This thread follows a nanobody (VHH) against the N-terminal domain of PglD, a bacterial acetyltransferase that helps make a sugar used in protein glycosylation. The binding effects below are plausible, but like the structures they are computed, not measured.

Target, PglD N-terminal domain: MNKINIVICGISDAAEIFYLATIESGLIVAGVVDDSMAGKKWLNFPVNEVASLKDNTKYDFIIIGDIDNCYELAKQLSDLSISDDMYQVCTGLTD
Starting nanobody: DVQLVESGGGLVQPGGSLRLSCAASESIAGIHLLAWYRQGPGEQRELVAVIFKSDRTKYADSVKGRFTISRDNAKNMVYLLMSNLRPEDTAVYYCNRILYDPWGQGTQVTVSS

Modelled complex:
């Protein structure tokens, strides 16, 4: 079983669109992180803090789901020493 | 938009090899996830191989060790090298960037027994 595990980082109106697109592409949503929603659920996923991505490496790629704050989230991921190849800075999402 | 056009399909005997090509209309260097999918007769489309921007790759279990996905950013091409082909690999093969529509026409691969 070859699964590509995606974490959605940042919850906004766009995040649900990214969730649906991920499922349609045959990928798995393995987790959801968002500091403002941490401890709650989103689409039946438990939401963890963004910093949890440093301790949990069971994912292949991070989709930034909050377009309006994507540079701030990208900076958070960089500060956690997550390689820039593991996520996309938002300016290329619709190119 | 980036347009992706598949080619290179054909009729091949079991055990044979084939290289599929996917030509992009624009630069793919910044695209994080590119993939090959396939759809067999009466089946749902399934993910076959993924290549990341870092050139890391992942494969469906059914093709691991037999198929190789690669990309050439200078030529804006994605490839799928298929070896040791089996009748169950018979399908229309599609190239797409993950999280985007629409799908191309695909390229037919037929492995005759």
């Amino acid at each position: 079983m070859n699964k590509i595990n995606i974490v959605i980082c940042g919850i906004s109106d766009a995040a649900e669109i990214f969730y649906l697109a991920t499922i349609e592409s045959g990928l798995i949503v393995a987790g959801v992180v968002d500091d403002s929603m941490a401890g709650k659920k989103w689409l039946n996923f438990p939401v963890n803090e963004v910093a949890s991505l440093k301790d949990n490496t069971k994912y292949d790629f991070i989709i930034i789901g909050d377009i309006d704050n994507c540079y701030e989230l990208a900076k958070q991921l960089s500060d956690l020493s997550i390689s820039d190849d593991m996520y996309q800075v938002c300016t290329g999402l619709t190119d | 938009d980036v347009q992706l056009v598949e080619s290179g399909g054909g009729l091949v005997q079991p055990g044979g090899s084939l290289r599929l090509s996917c030509a992009a209309s624009e630069s793919i260097a910044g695209i994080h996830l590119l993939a090959w999918y396939r759809q067999g007769p009466g089946e749902q489309r399934e993910l076959v191989a993924v290549i990341f921007k870092s050139d890391r790759t992942k494969y469906a279990d059914s093709v691991k060790g037999r198929f190789t996905i690669s990309r050439d950013n200078a030529k804006n091409m994605v490839y799928l090298l298929m070896s040791n082909l089996r009748p169950e690999d018979t399908a229309v093969y599609y190239c797409n960037r993950i999280l985007y529509d629409p799908w191309g026409q695909g390229t037919q691969v037929t492995v005759s027994s």

Numbering simply counts along each chain, so it won't match the usual antibody schemes.

In the starting model, all three CDRs touched the target. In CDR1, H32 and L33 lay against the target's F61, and H32 also met Q88. In CDR2, V50 sat on I4, F52 on D60 and S54 on D85. R56 and K58 both formed salt bridges with D60, while Y59 used its own backbone to hydrogen-bond N2. In CDR3, I98 met S25 and L27, L99 nestled among A21, T22 and I63, and D101 sat near E24, acid facing acid. Two framework residues helped: the side chains of Y37 and D61 hydrogen-bonded the backbones of S25 and M1.

Each mutant was built on the best design so far, and its changes were kept only if the predictions favored it.

The first mutant combined F52→I and Y59→W, both in CDR2. Its computed binding went down, and both changes were dropped. F52 had been lying against the target's D60, and Y59 had offered N2 only a backbone hydrogen bond. The model couldn't place the mutant with confidence, so its new contacts can't be read. One possible reason is that isoleucine gave up the flat aromatic face of F52.

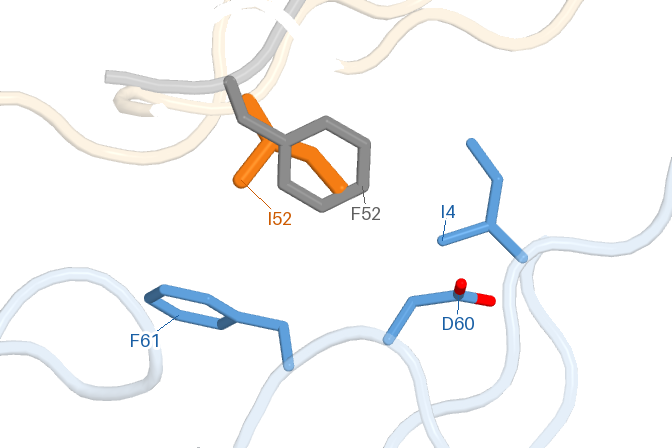
Close-up of F52→I, with the old side chain in gray, the new one in orange and the target's I4, D60 and F61 in blue. Each close-up shows one of several predicted models, with close polar atoms joined by dashes; only those that persist from model to model count as bonds in the text.

Next came Y59→S in CDR2 with I98→W and L99→W in CDR3. This mutant was inferior by the score, so the start remained the best design so far. I98 had touched S25 and L27, and L99 had filled a mostly greasy spot beside A21, T22 and I63 while its backbone hydrogen-bonded S25. Again there was no trustworthy placement. Two bulky tryptophans may simply have been too large for the space those residues filled.

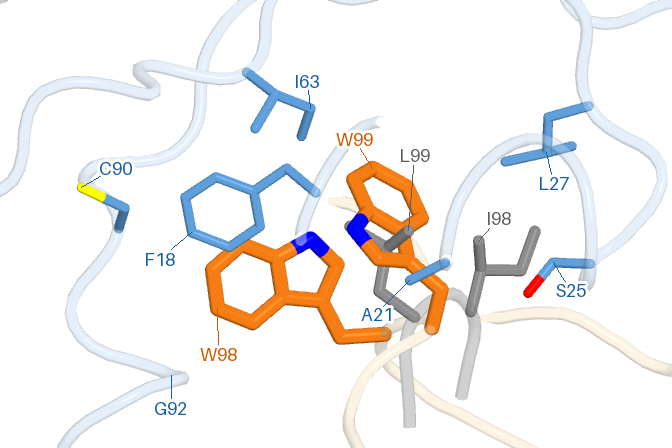
Close-up of I98→W and L99→W, with the target's A21, S25, L27 and I63 among the residues drawn.

The next mutant carried F52→L and S54→L in CDR2, plus R97→L in CDR3. It was expected to be a weaker binder and was set aside. Before the changes, F52 touched D60, S54 touched D85, and R97 made only slight contact with D95. The mutant's own interface was too uncertain to read. Still, all three residues sat near acids, and leucine offers an acid neither charge nor a hydrogen bond, which may have counted against it.

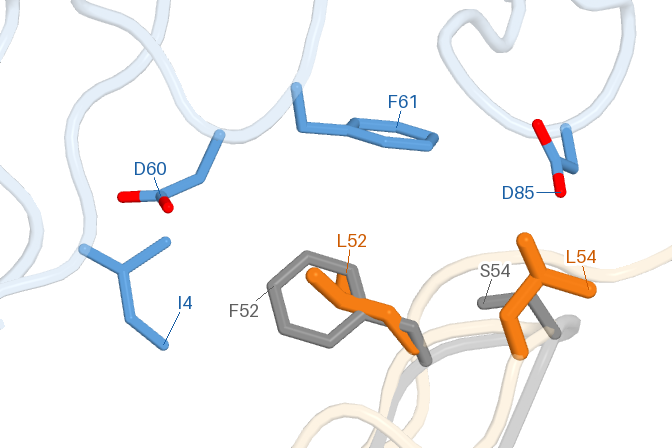
Close-up of F52→L and S54→L beside the target's I4, D60, F61 and D85.

V50→D and S54→M, both in CDR2, were then tried together. Predicted affinity was lower, and neither change was kept. V50 had rested on the target's I4, a greasy contact, and S54 on D85. No reliable pose came out for the pair. Aspartate is a poor chemical match for isoleucine, so V50→D is a reasonable suspect, though the pairing leaves that unproven.

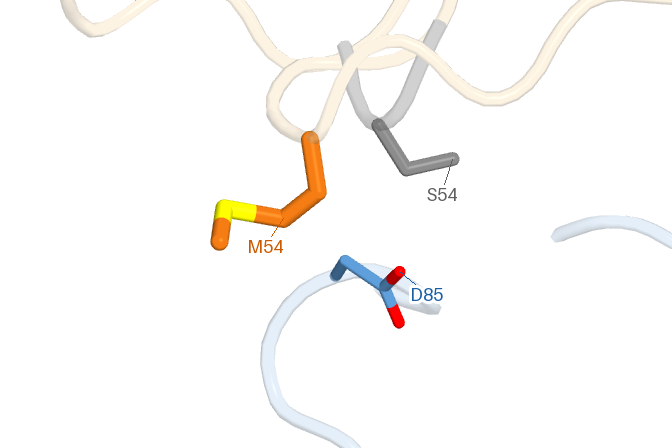
Close-up of S54→M next to the target's D85.

Another mutant joined Y59→T in CDR2 to D101→G in CDR3. Computed binding went up by a large margin, so both changes were carried forward. T59 kept the backbone hydrogen bond to N2, which never depended on the tyrosine side chain. G101 no longer touched the target, and the acid facing E24 was gone. Relief of that repulsion is a likely contributor, but the two changes weren't tested apart. Y100, itself unchanged, now reached G92.

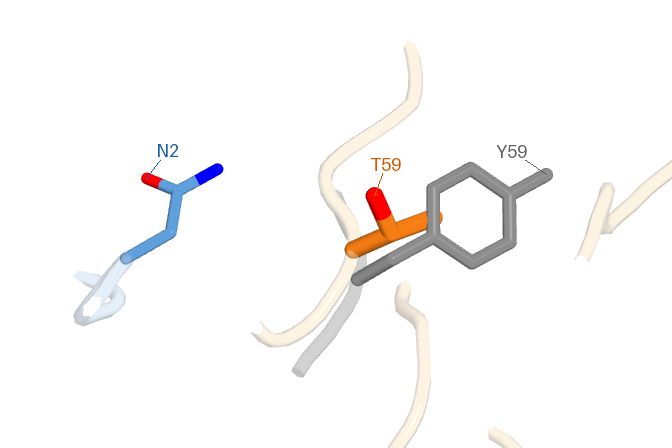
Close-up of Y59→T and the target's N2.

On that design, S54→T and R56→T in CDR2 were combined with Y100→F in CDR3. The result was expected to be a far weaker binder, and T59 and G101 stood without additions. T54 still touched D85 and F100 still touched G92. R56, however, had held D60 through a salt bridge and a hydrogen bond to its backbone, and T56 held nothing. The backbone bond from T59 to N2 vanished too. Losing the positive charge opposite D60 is the clearest visible cost, though three changes came together.

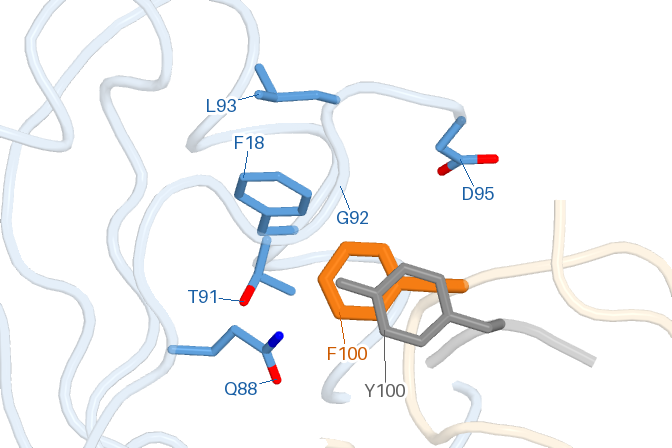
Close-up of Y100→F, with the target's Q88, G92, L93 and D95 among the residues drawn.

The next mutant had H32→N in CDR1, with S54→Y and K58→N in CDR2. It was superior by the score, and all three changes joined the best design so far. H32 had touched F61, D85, Y87 and Q88, with a side-chain hydrogen bond to the backbone of Y87. N32 kept F61 and D85, and its side chain bonded the backbones of both D84 and Y87, while its own backbone bonded Q88. Y54 added a hydrogen bond to D84 and lay over D84 and D85, and the neighboring K53 formed a salt bridge with D84. There were costs: K58 and R56 lost their salt bridges with D60, Y100 left G92, and N58 kept only I4. The gain probably reflects a better polar match to the stretch from D84 to Q88, but no single change can claim it.

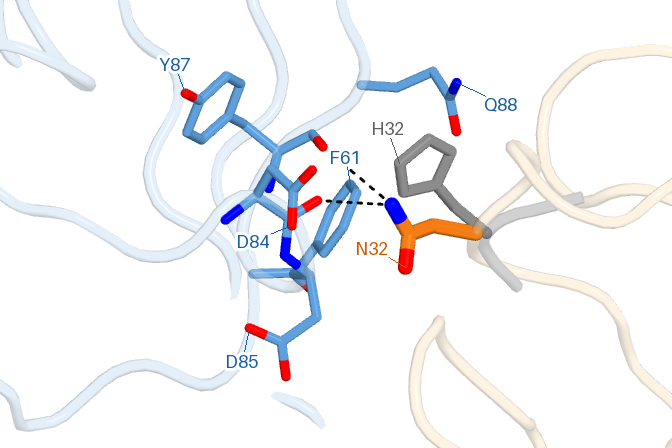
Close-up of H32→N, with the target's F61, D84, D85, Y87 and Q88.

F52→Y and K53→R, neighbors in CDR2, were tried next. Computed binding went down, and F52 and K53 stayed. Little in the model explains this. Y52 still lay on F61, as F52 had come to do, and R53 kept the salt bridge with D84 and the contact with D85. Similar chemistry and the same listed contacts didn't bring an equal score.

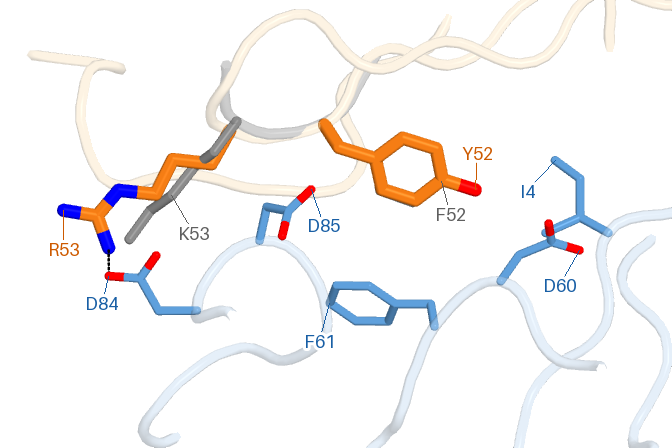
Close-up of F52→Y and K53→R, with the target's D60, F61, D84 and D85 among the residues drawn.

Then N32→D in CDR1, K53→A in CDR2 and L99→K in CDR3 went in together. Predicted affinity was much lower, and the best design so far was unchanged. The binder shifted on the target. D32 lost its hold on D84, D85 and Y87, bonding the backbone of V89 instead. A53 gave up the salt bridge with D84 for contact with F61, and K99 left A21 and I63 for F18. The likely trouble is charge: an acid was added and a lysine removed beside the target's acids, while another lysine replaced a greasy leucine.

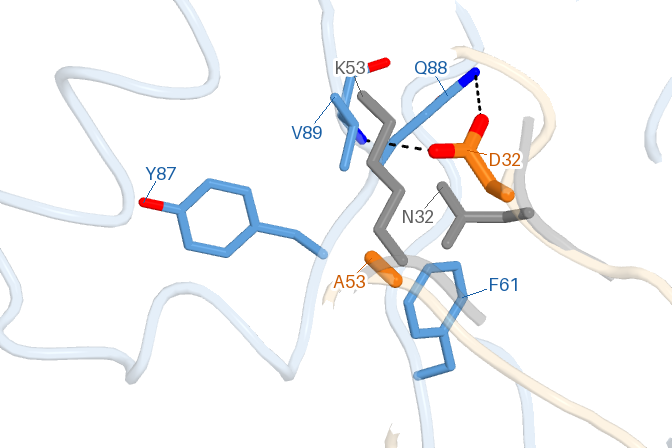
Close-up of N32→D and K53→A near the target's F61, Y87, Q88 and V89, with the old binder laid onto the new pose.

V50→I and F52→S in CDR2 made up the next mutant. It was far inferior by the score, and V50 and F52 were retained. I50 kept I4 and added F61, but S52 let go of F61 and hydrogen-bonded D85 instead. The whole pose moved. Y37 lost its bond to the backbone of S25, and N32 no longer touched F61. Replacing a large aromatic with a small polar side chain beside F61 is the plausible weak point, though V50→I wasn't tested alone.

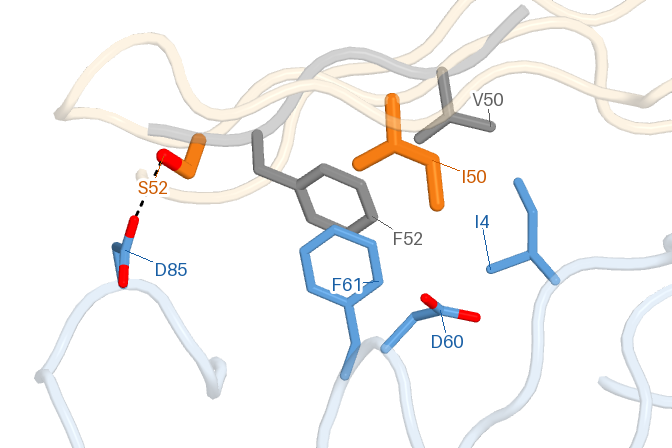
Close-up of V50→I and F52→S, with the target's I4, D60, F61 and D85.

Next, Y54→K in CDR2 was paired with Y100→R in CDR3. This one was expected to be a weaker binder, so both tyrosines remained. On paper K54 looked good, with a salt bridge to D84, a hydrogen bond to S83 and continued contact with D85. R100 swapped its contact with L93 for a hydrogen bond to the backbone of T91. The new polar contacts apparently didn't repay the loss of two aromatic side chains.

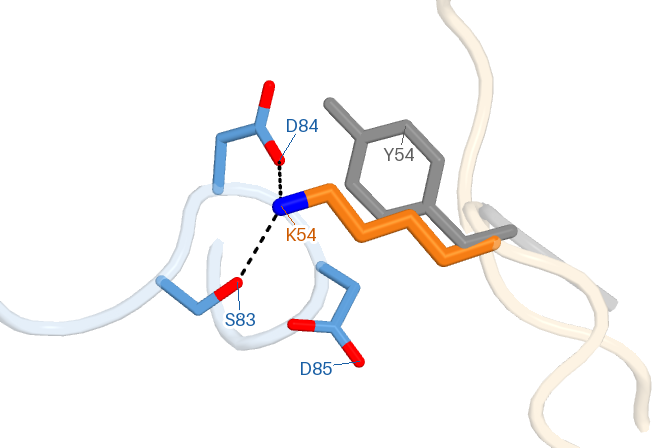
Close-up of Y54→K by the target's S83, D84 and D85.

L33→N in CDR1 and Y100→L in CDR3 followed. Predicted affinity fell sharply, and the changes were discarded. L33 had rested on F61, but N33 only grazed it. Y100 had rested on L93, and L100 made just a slight contact with G92. Y37, K53 and I98 also lost contacts, with S25, D84 and L27 respectively. Polar asparagine suits F61 less well than leucine does, which may be part of the story.

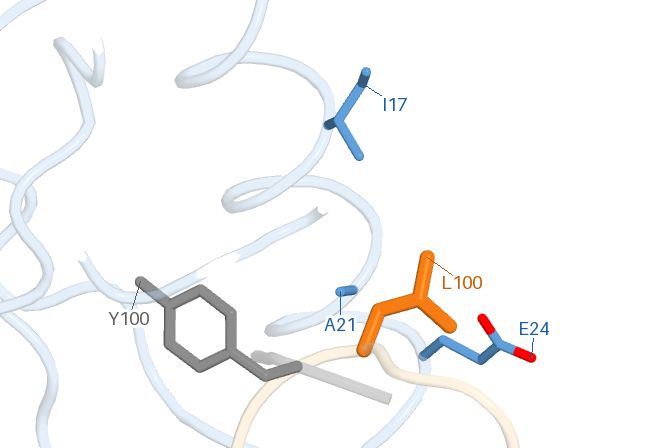
Close-up of Y100→L, with the target's I17, A21 and E24 and the old binder laid onto the new pose.

A further mutant took F52→L in CDR2 with R97→Y and L99→T in CDR3. By the score it was much worse, and nothing was carried over. L52 still touched F61 and added I4, and Y97 gained L93. T99, though, lost both A21 and I63. The pose shifted, costing Y37 its contacts with S25, even as R56 regained a salt bridge with D60. Threonine is smaller and more polar than leucine, a likely handicap in that greasy spot.

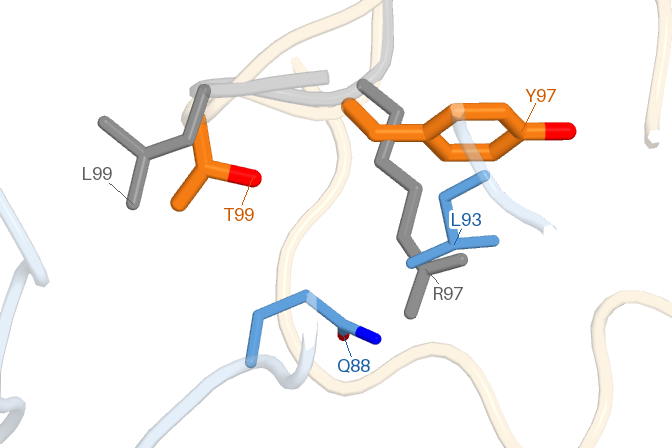
Close-up of R97→Y and L99→T near the target's Q88 and L93, with the old binder laid onto the new pose.

I31→W in CDR1 and Y100→R in CDR3 were then combined. The pair's computed binding was lower, leaving I31 and Y100 in place. W31 did no more than I31 had, just skimming Q88. R100 traded L93 for a salt bridge with D95. That looks attractive, so the contacts don't really explain the loss; perhaps the charge pair was worth less than the tyrosine's contact.

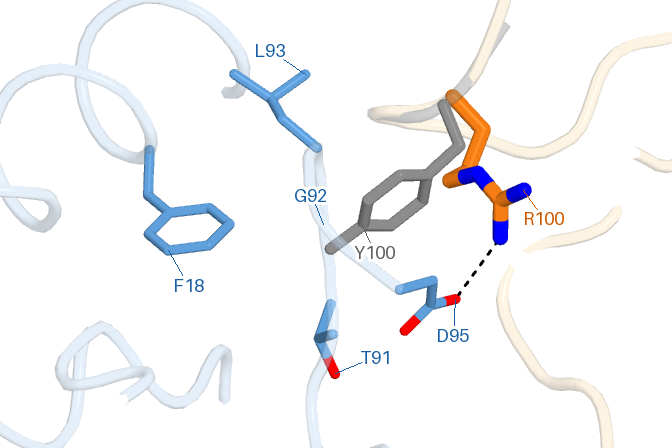
Close-up of Y100→R, with the target's T91, G92, L93 and D95 among the residues drawn.

The following mutant held K53→W and N58→S, both in CDR2. It was predicted to bind far more weakly, and K53 and N58 were kept. K53 had paired with D84 and touched D85, and N58 had rested on I4. The mutant's placement was too uncertain to interpret. Tryptophan can't supply lysine's positive charge, which probably mattered next to two acids.

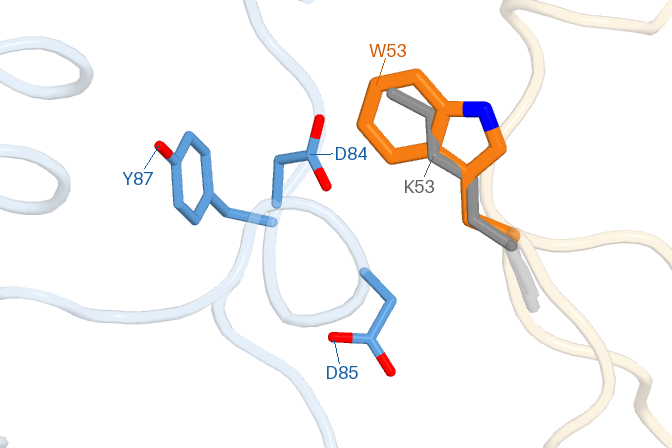
Close-up of K53→W by the target's D84, D85 and Y87, with the mutant laid onto the earlier design's pose.

Y54→N and T59→I, again in CDR2, came next. Predicted affinity dropped a long way, so Y54 and T59 survived. N54 kept D85 but lost D84 altogether. I59 formed a backbone hydrogen bond to N2, where T59 had made only slight contact, yet that didn't rescue the design. N32 also lost D85 and its bonds to the backbones of D84 and Y87. The smaller, non-aromatic asparagine probably covered the acidic patch less well.

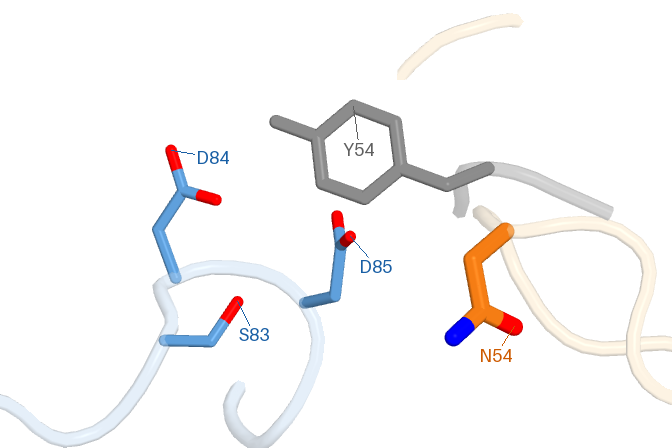
Close-up of Y54→N and the target's S83, D84 and D85.

V50→G and T59→S in CDR2 were the next two changes. The mutant was expected to be a much weaker binder, and neither was adopted. V50 had covered I4, while T59 only brushed N2. No dependable pose emerged. Glycine has no side chain to lay on I4, so that contact was probably lost.

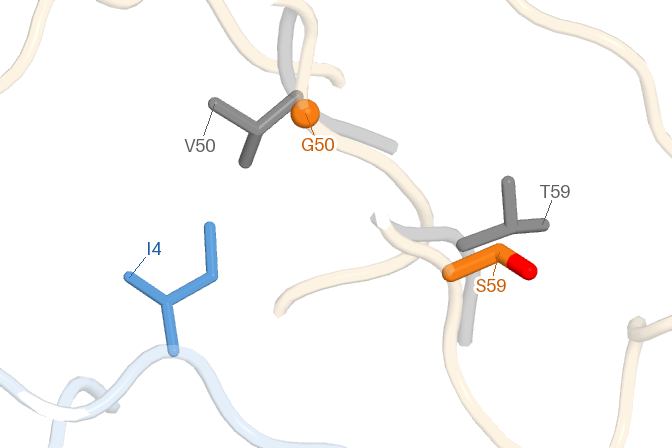
Close-up of V50→G and T59→S near the target's I4.

G30→N and I31→W, side by side in CDR1, were tried together. Computed binding rose, and both changes entered the best design so far. N30 kept the hydrogen bond that G30's backbone had made to Q88. W31 now lightly touched T94 and D95 as well as Q88, and R97 gained a side-chain hydrogen bond to Q88. The broader reach of the large aromatic may have helped. Since I31→W had lost alongside Y100→R, its value seems to depend on its company.

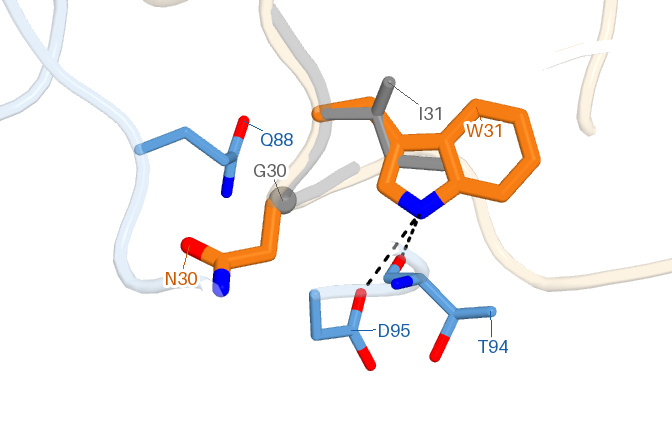
Close-up of G30→N and I31→W, with the target's Q88, T94 and D95.

On top of that came N30→H and N32→F, also in CDR1. The mutant ranked far lower by the score, and both asparagines stayed. H30 lost the backbone bond to Q88. F32 kept F61 and Q88 but dropped every hydrogen bond N32 had made, including those to the backbones of D84 and Y87. K53 lost its salt bridge with D84, and R97 its bond to Q88. Phenylalanine's side chain can't hydrogen-bond, which fits the loss at position 32.

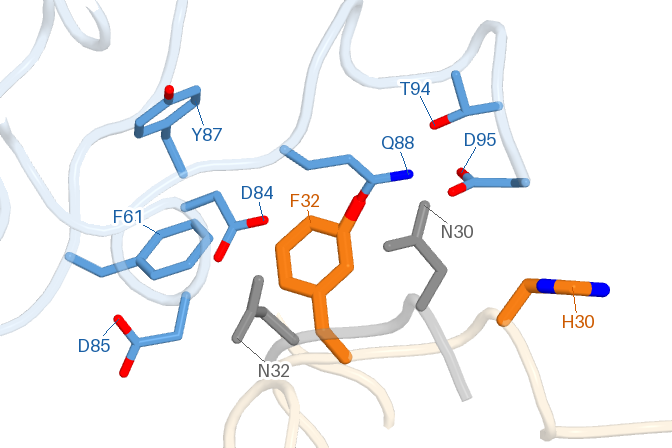
Close-up of N30→H and N32→F, with the target's F61, D84, Y87 and Q88 among the residues drawn.

That left the G30→N and I31→W mutant as the best overall. It carries seven changes from the start: G30→N, I31→W, H32→N, S54→Y, K58→N, Y59→T and D101→G. It is predicted to bind far better than the starting design.

Final nanobody: DVQLVESGGGLVQPGGSLRLSCAASESIANWNLLAWYRQGPGEQRELVAVIFKYDRTNTADSVKGRFTISRDNAKNMVYLLMSNLRPEDTAVYYCNRILYGPWGQGTQVTVSS

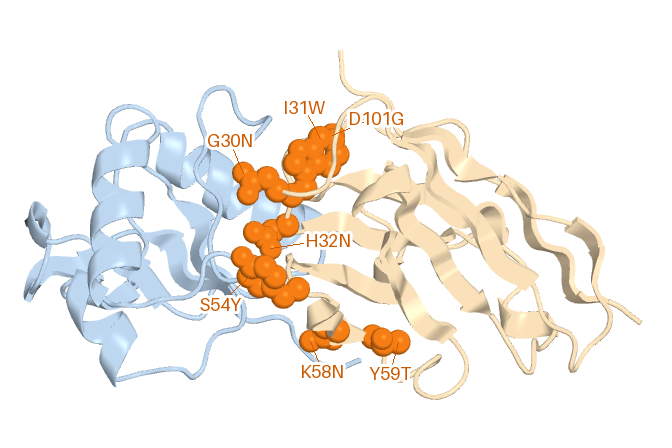
The whole final complex, with the target in pale blue, the binder in pale orange and the side chains that differ from the start as orange spheres.

So what does this target want from a binder? Every mutant combined at least two changes, so these are leanings in the predictions, not proofs.

The predictions favor a greasy core. L99 sits on the target's A21 and I63, and tryptophan, lysine and threonine there all came in losing mutants. L33 on F61, V50 on I4 and I98 on L27 belong to the same core. Aspartate, glycine and even isoleucine at 50 appeared only in losers. At 52, keep phenylalanine against F61: isoleucine, leucine, serine and tyrosine all lost in combination, though tyrosine kept the contact.

Around that core, match the target's acids and exposed backbone. N32 suits the stretch from D84 to Q88 through hydrogen bonds, and both aspartate and phenylalanine there came with large losses. K53 pairs with D84; arginine kept that pairing but still lost alongside F52→Y, so a positive charge alone isn't a guarantee. R56 now pairs with D85 and also bonds the backbone of D60, and its one replacement, threonine, came with a large loss. Y54 needs to be aromatic and able to hydrogen-bond, since lysine and asparagine both fell short. Y100 is best left as tyrosine, on L93. R97 reaches Q88, and leucine and tyrosine there fared badly in company. Y37 and D61, never varied, hold the backbones of S25 and M1.

Position 59 is subtler. Threonine was in a winning pair, while tryptophan, serine and isoleucine were in losing ones, and the contacts don't say why. N58 rests on I4, and its only replacement, serine, lost together with K53→W.

Above all, avoid adding negative charge near D84, D85 or E24, putting polar or charged side chains into the greasy core, and trading away a well-placed aromatic for one attractive new salt bridge.